The starting design is a 120-residue nanobody set against a largely helical face of a bacterial PTS EIIA type-2 domain-containing protein.

Target sequence: MKILDLIDPQCIKLELESRKKKELAEEMADLLFQSGKIKEKEKVKETMMEREKKGSSGIGEGIAIPHIMSSEVSQTLMAFGQSKKGINFASIDGKPIYLVFLLIGPANDAMLHLKILAKLCRFLHNSLFKEALLNANSKEEIIQAFAEEEKREG

Starting nanobody: QVKLQQSGGGLVQPGGSLRLSCAASESISFLDILGWYRQAPGNQRELVATILFRGSMLYADSVKGRFTISRDNAKNTVYLQMNNLEPGDTAVYYCNLMDTLRPYRPTEYWGQGTQVTVSS

The predicted pose of the binder on its target:
């Protein structure tokens, strides 16, 4: 399974505008809605906020991986957002987040969902991959960073 | 490398309770993904419960409210508390660890399996 196969270029947003959790949930749900991936953006936003109440998806070092199960999608997909200014997200290390990976999938794909989360976490331990995502100025650079890391990890 | 040693299980009457344990031979990261799966004869292995980073949890719909997953990091152990057991819970239960941190090691580890039988 290639992580890049889960990312539609329309679900990539550079320079996220959000500064707080609720704003980020809205911005990411809007991204999915405007790309045609979901029909009920408020439902997805609410599901994201409920997930965050169970424990922040901010895993430290500037990264958040919000992950939800939703009937709004028929297949697992990922949306990516980059923030230059940082977002207050109650991350495990108390620092702002700059890279956001929203993973959304139907409940019958839970096993795939977990495997993708684990693989993404392993990618994010590579500082060159993180730097490429942080410094990217185009969707093409984001896609290239994923492609290169996929080759390196196999 | 990491070995997952399961314990618990057995025969129980409907409505009863069991606790499954799964001890890892090495330290488990807070970022590792830990879970319990089950497989009944003739069926595919299915997710029962999982703990994600920061204590976020997922449960199969069929066990919500009856089963609780937990971890004890000091003992490198994950548990599954199973309450109000039903005959449909009869299966071999497997613990799973998905390694999120360590390069050059397998991404996934399975325990040996523990039989749970619920019979009237």

Numbering runs sequentially along each chain and follows no antibody scheme. The binder's Ile33 (CDR1), Thr50 and Leu52 (CDR2), Met98 (CDR3) and framework residues Tyr37, Leu47 and Trp110 cover a nonpolar patch formed by target Met111, Leu114, Leu117 and Ala118. Binder Phe53 lies among target Ile59, Ile65, His67 and Cys121, while CDR3 runs past target Arg122 and His125.

All structures and effects on binding here are computational predictions, not measurements. Each step modifies the template, meaning the best design so far.

## Step 1: position 33

The replacement p.Ile33Val ranks worse than the template. In CDR1, Ile33 rests against target Leu117 and Ala118. Valine is one carbon shorter and may fill that space less well, but the variant has no reliable pose to confirm this.

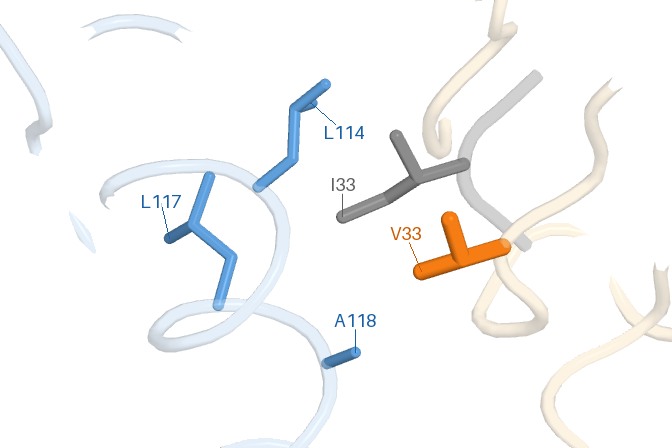
The p.Ile33Val site, with the old side chain in gray, the new one in orange, and target Leu114, Leu117 and Ala118 in blue. Throughout, dashed lines are the polar contacts of just the one model drawn; the text follows the consensus of the predictions, so the two can differ.

## Step 2: positions 50 and 105

Together, p.Thr50Phe and p.Arg105Trp score below the template. Binder Thr50 touches target Leu114, and the backbone of Arg105 in CDR3 hydrogen-bonds to target Arg122. Either aromatic ring could crowd its site, though the new contacts are uncertain.

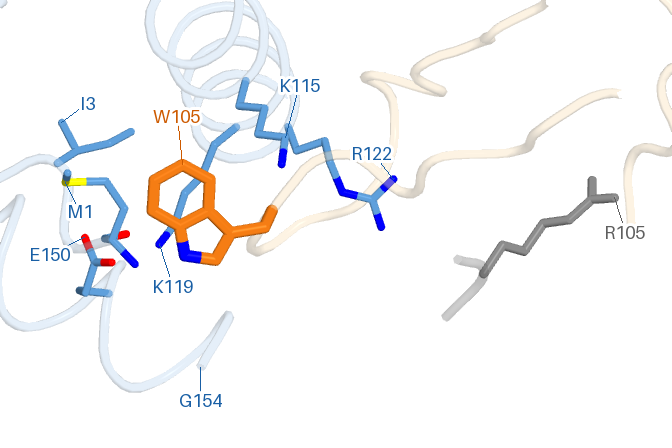
The p.Arg105Trp replacement laid onto the template's pose, near target Lys115, Lys119 and Arg122.

## Step 3: position 99

With p.Asp99Arg, the design ranks worse. In CDR3, Asp99 holds target Arg122 through a salt bridge and a backbone hydrogen bond. The variant cannot be placed with confidence, but reversing the charge plausibly turns attraction into repulsion.

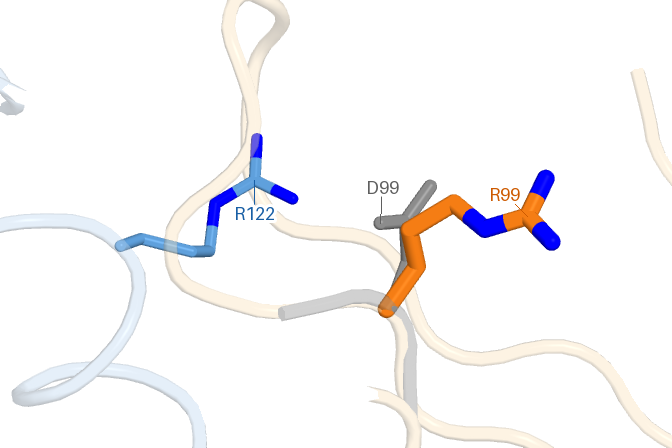
The p.Asp99Arg replacement overlaid on the template's pose, beside target Arg122.

## Step 4: position 98

The p.Met98Ile variant scores below the template. The binder's flexible Met98 lies across target Leu114, Lys115 and Ala118. Isoleucine is also nonpolar but branches near the backbone, so shape may be the difficulty; no dependable pose settles the matter.

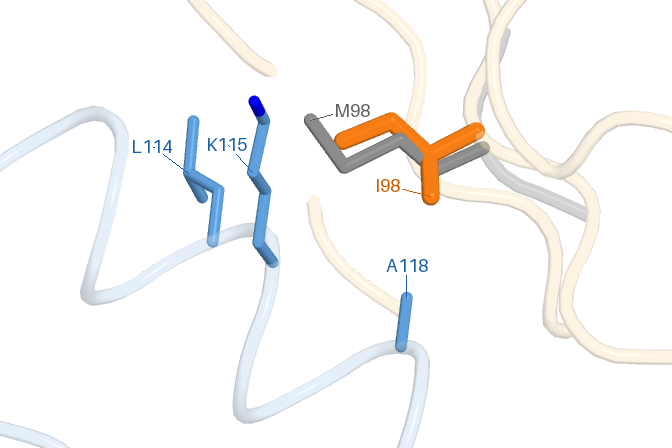
Close-up of p.Met98Ile with target Leu114, Lys115 and Ala118.

## Step 5: positions 54 and 102

Pairing p.Arg54Ser with p.Arg102Tyr ranks worse. Arg54 in CDR2 leans on target Ser56 and Ile92, while Arg102 in CDR3 hydrogen-bonds through its backbone to target Arg122. Serine probably lacks arginine's reach, but the variant's placement is unclear and neither replacement is isolated.

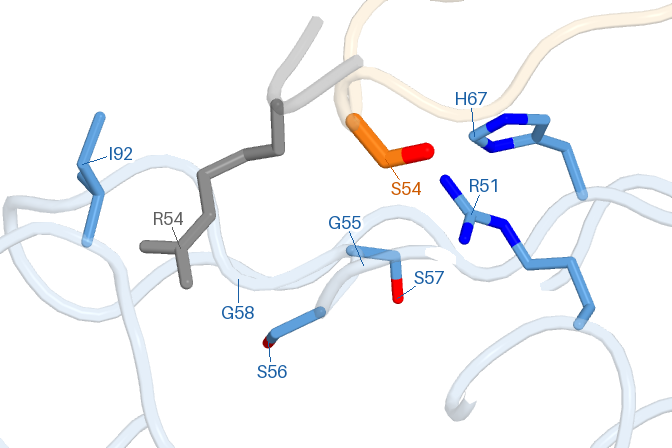
The p.Arg54Ser replacement on the template's pose, near target Ser56 and Ile92.

## Step 6: positions 98 and 107

The combination of p.Met98Ile and p.Thr107Ile scores below the template. In CDR3, Met98 covers the target helix around Leu114, and Thr107 meets target Arg122. The new contacts are unresolved, but making position 107 more hydrophobic does not rescue the replacement from step 4.

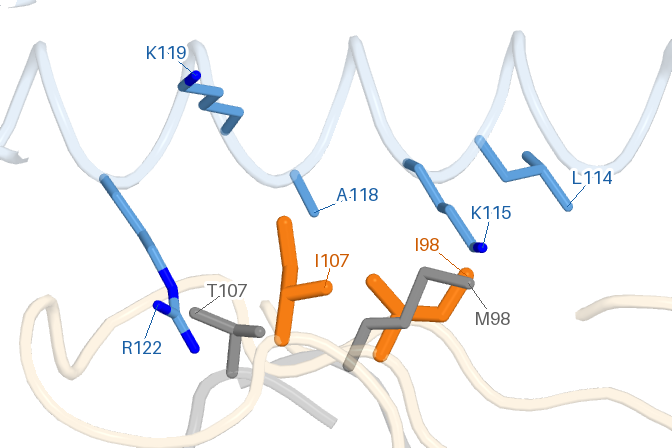
Close-up of p.Met98Ile and p.Thr107Ile with target Leu114, Lys115, Ala118 and Arg122.

## Step 7: positions 31 and 33

A design carrying p.Leu31Gly and p.Ile33Thr ranks worse. In CDR1, Leu31 contacts target Ile59, and Ile33 contacts target Leu117 and Ala118. Glycine removes a side chain and threonine brings a hydroxyl to a nonpolar patch. Lost hydrophobic contact is a reasonable guess, though no trustworthy pose emerges.

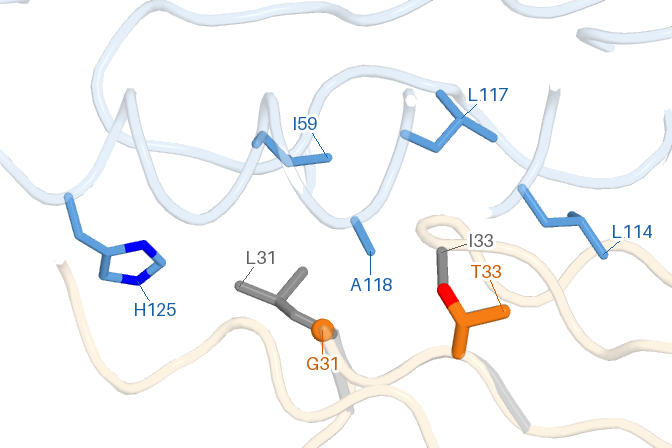
The p.Leu31Gly and p.Ile33Thr replacements on the template's pose, with target Ile59, Leu117 and Ala118.

## Step 8: positions 52 and 108

Introducing p.Leu52Ala and p.Glu108Lys puts the design below the template. Binder Leu52 sits against target Leu114, whereas Glu108 in CDR3 only grazes target Lys115. Alanine could leave a gap, and the new lysine could repel the target's. The predicted arrangement is too uncertain to tell.

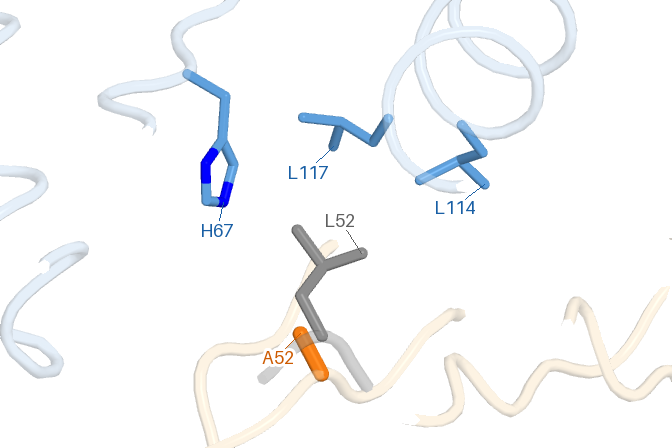
The p.Leu52Ala replacement superimposed on the template's pose, with target His67, Leu114 and Leu117.

## Step 9: positions 33 and 52

The pair p.Ile33Trp and p.Leu52Phe ranks worse. The original binder side chains together cover target Leu114, Leu117 and Ala118. Large rings may not fit against this helix despite being hydrophobic, although the variant gives no firm pose in which to check.

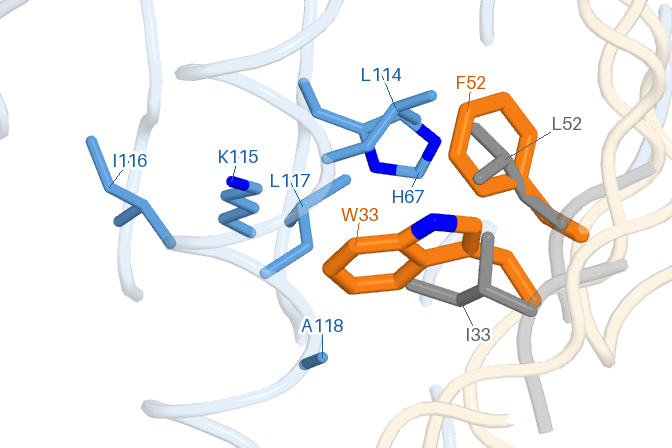
The p.Ile33Trp and p.Leu52Phe replacements on the template's pose, with target His67, Leu114, Leu117 and Ala118.

## Step 10: position 56

The replacement p.Ser56Asp ranks better and is carried forward. In CDR2, serine only brushes target Arg51, Lys54 and His67. Aspartate settles against Arg51, forms a salt bridge with it and hydrogen-bonds to His67. A short acidic side chain appears well matched to this basic patch.

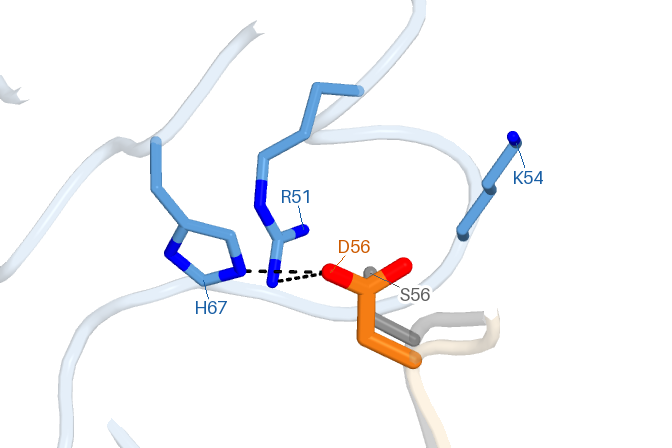
Close-up of p.Ser56Asp with target Arg51, Lys54 and His67.

## Step 11: positions 53 and 103

With p.Phe53Ser and p.Pro103Arg, the design scores far below the new template. Binder Phe53 contacts target Ile59 and His67 there, while Pro103 in CDR3 skims target Arg122 and Glu153. Losing the aromatic ring or proline's restraint on the loop could each be costly; the variant's position remains undefined.

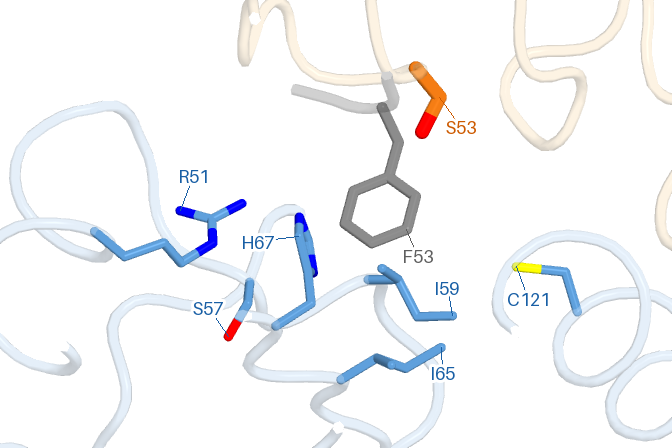
The p.Phe53Ser replacement on the template's pose, among target Ile59, Ile65, His67 and Cys121.

## Step 12: positions 56 and 102

Combining p.Asp56Ser and p.Arg102Gly ranks far worse. The reversion removes the carboxylate that engages target Arg51 and His67, presumably undoing step 10. Glycine may also loosen CDR3 where the Arg102 backbone bonds to target Arg122, but there is no reliable structure to show it.

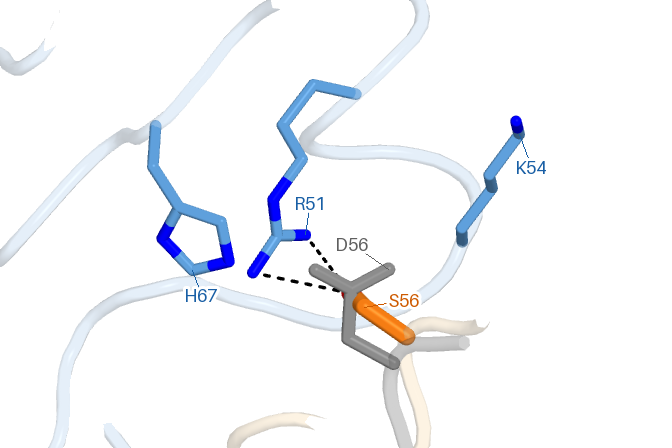
Close-up of p.Asp56Ser with target Arg51, Lys54 and His67.

## Step 13: positions 100 and 104

The variant with p.Thr100Ser and p.Tyr104Trp scores far below the template. In CDR3, Thr100 nestles against target Ala118 and Cys121, and its backbone bonds to target His125. Binder Tyr104 has only glancing contact with target Arg122 and Arg152. The lost methyl or the larger ring may matter, but without a credible pose the size of the drop is unexplained.

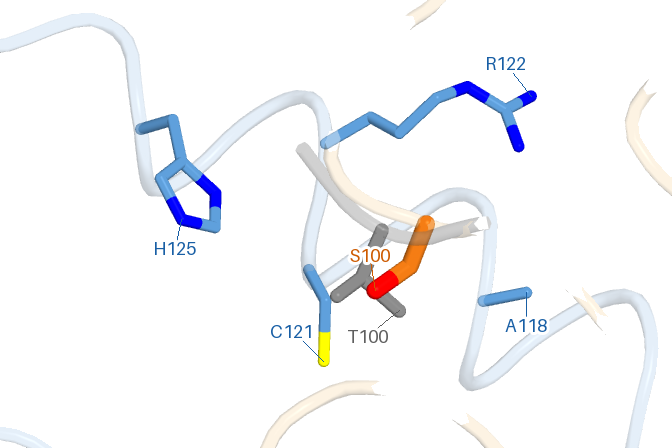
Close-up of p.Thr100Ser with target Ala118, Cys121, Arg122 and His125.

## Step 14: positions 56 and 104

Together, p.Asp56Gln and p.Tyr104Met rank worse. Binder Gln56 hydrogen-bonds to target Arg51 and His67 but cannot form the salt bridge, and Met104 stays marginal beside target Arg122. Elsewhere, binder Phe30 and Leu52 gain contact with target Ile92 and His67 respectively, while binder Leu31 leaves target Ile59.

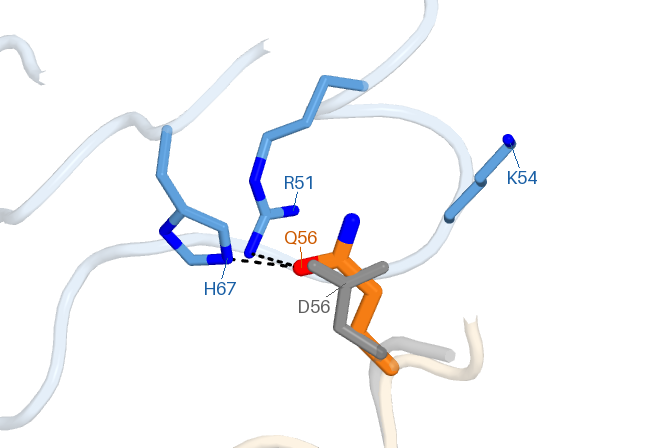
The p.Asp56Gln site in the double variant, with target Arg51, Lys54 and His67.

## Step 15: position 56

On its own, p.Asp56Gln scores below the template. Glutamine again trades the salt bridge for hydrogen bonding to target Arg51, keeping a bond to target His67. Binder Leu52 gains His67, and binder Leu31 loses target Ile59. Since neutral serine and glutamine both trail aspartate, charge probably matters here, perhaps along with length.

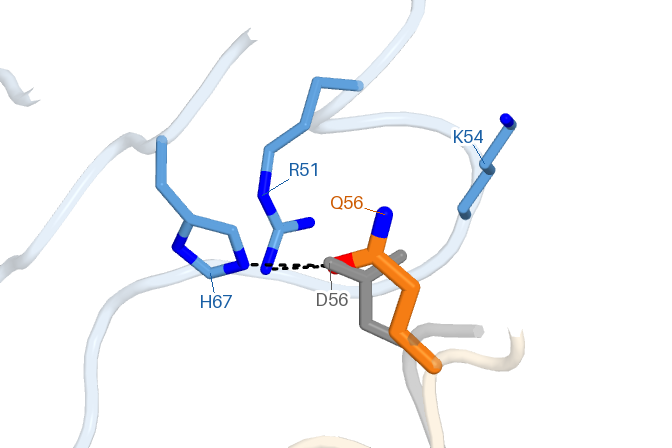
Close-up of p.Asp56Gln with target Arg51, Lys54 and His67.

## Step 16: positions 53 and 54

The design ranks far worse with p.Phe53Val and p.Arg54Glu. Binder Phe53 rests on target Ile59 and His67, and binder Arg54 touches target Ile92 and bonds to the backbone of target Gly58. No convincing pose results. As in step 11, a large drop accompanies loss of the ring, but the charge reversal could also be responsible.

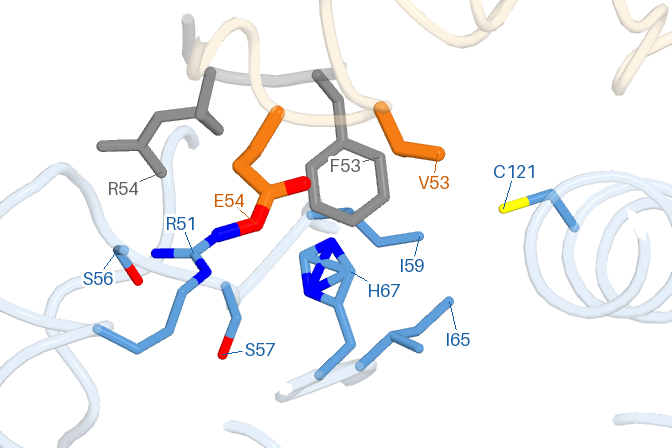
The p.Phe53Val and p.Arg54Glu replacements on the template's pose, with target Arg51, Ile59, Ile65 and His67.

## Step 17: positions 57 and 58

The pair p.Met57Pro and p.Leu58Met scores above the template, and both are kept. In CDR2, position 57 makes no lasting target contact before or after. Binder Leu58 scarcely reaches target Leu114, whereas Met58 lies against target Met69, and binder Phe30 picks up target Ile92. The added nonpolar contact may help, or proline may steady the backbone; their shares cannot be separated.

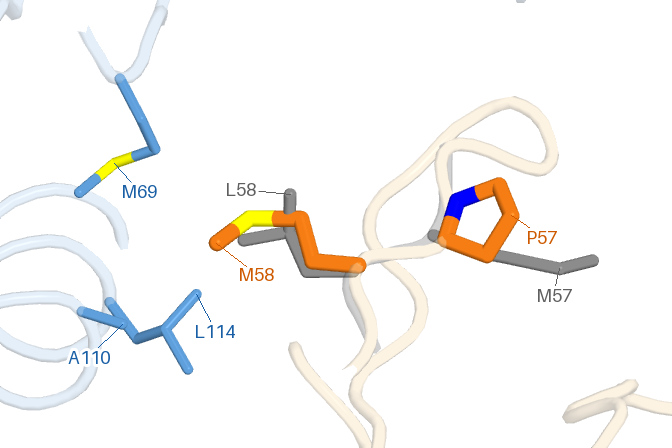
Close-up of p.Met57Pro and p.Leu58Met with target Met69, Ala110 and Leu114.

## Step 18: positions 29 and 52

With p.Ser29His and p.Leu52Ile, the design ranks better and becomes the template. Position 29 in CDR1 has no persistent target contact in either form, and binder Ile52 meets target His67, Leu114 and Leu117 just as leucine does. The contacts do not explain the gain.

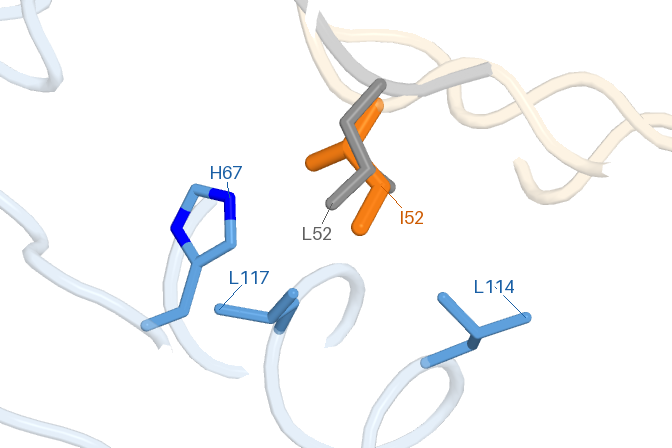
Close-up of p.Leu52Ile with target His67, Leu114 and Leu117.

## The resulting design

The best design overall comes from step 18: QVKLQQSGGGLVQPGGSLRLSCAASESIHFLDILGWYRQAPGNQRELVATIIFRGDPMYADSVKGRFTISRDNAKNTVYLQMNNLEPGDTAVYYCNLMDTLRPYRPTEYWGQGTQVTVSS

It carries p.Ser29His, p.Leu52Ile, p.Ser56Asp, p.Met57Pro and p.Leu58Met and ranks far better than the start, with moderate confidence in its predicted interface. Some earlier contacts are no longer evident, including binder Met58 against target Met69 and the salt bridge from binder Asp99.

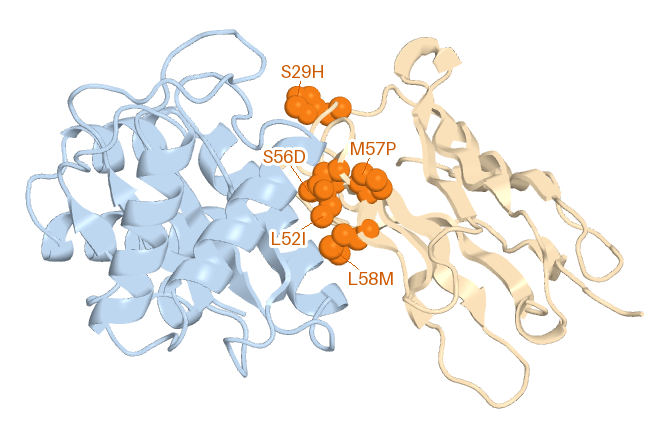
The whole final complex, with the target in pale blue, the binder in pale orange and side chains that differ from the start as orange spheres.

## What this target wants

The predictions favor medium-sized, mostly nonpolar side chains over the target helix around Leu114. Binder Ile33, Leu47, Thr50, Ile52 and Met98 provide that cover, with Tyr37 on target Met111. At binder position 56 they favor aspartate facing target Arg51 and His67, the only improvement traced to a single replacement.

They also favor keeping the binder's aromatic Phe53 among target Ile59, Ile65, His67 and Cys121, with binder Leu31 on target Ile59, and binder Phe30 and Arg54 on target Ile92. In CDR3, acidic Asp99 and compact Thr107 meet target Arg122, while Thr100 and Leu101 cover target Ala118, Cys121 and His125.

For predicted binding, the changes to avoid are shortening binder Ile33, putting isoleucine at 98, making 99 positive and neutralizing 56. Paired replacements argue more tentatively against bulky rings at binder positions 33, 50 and 52, and against trimming 31, 52, 53, 54 or 100.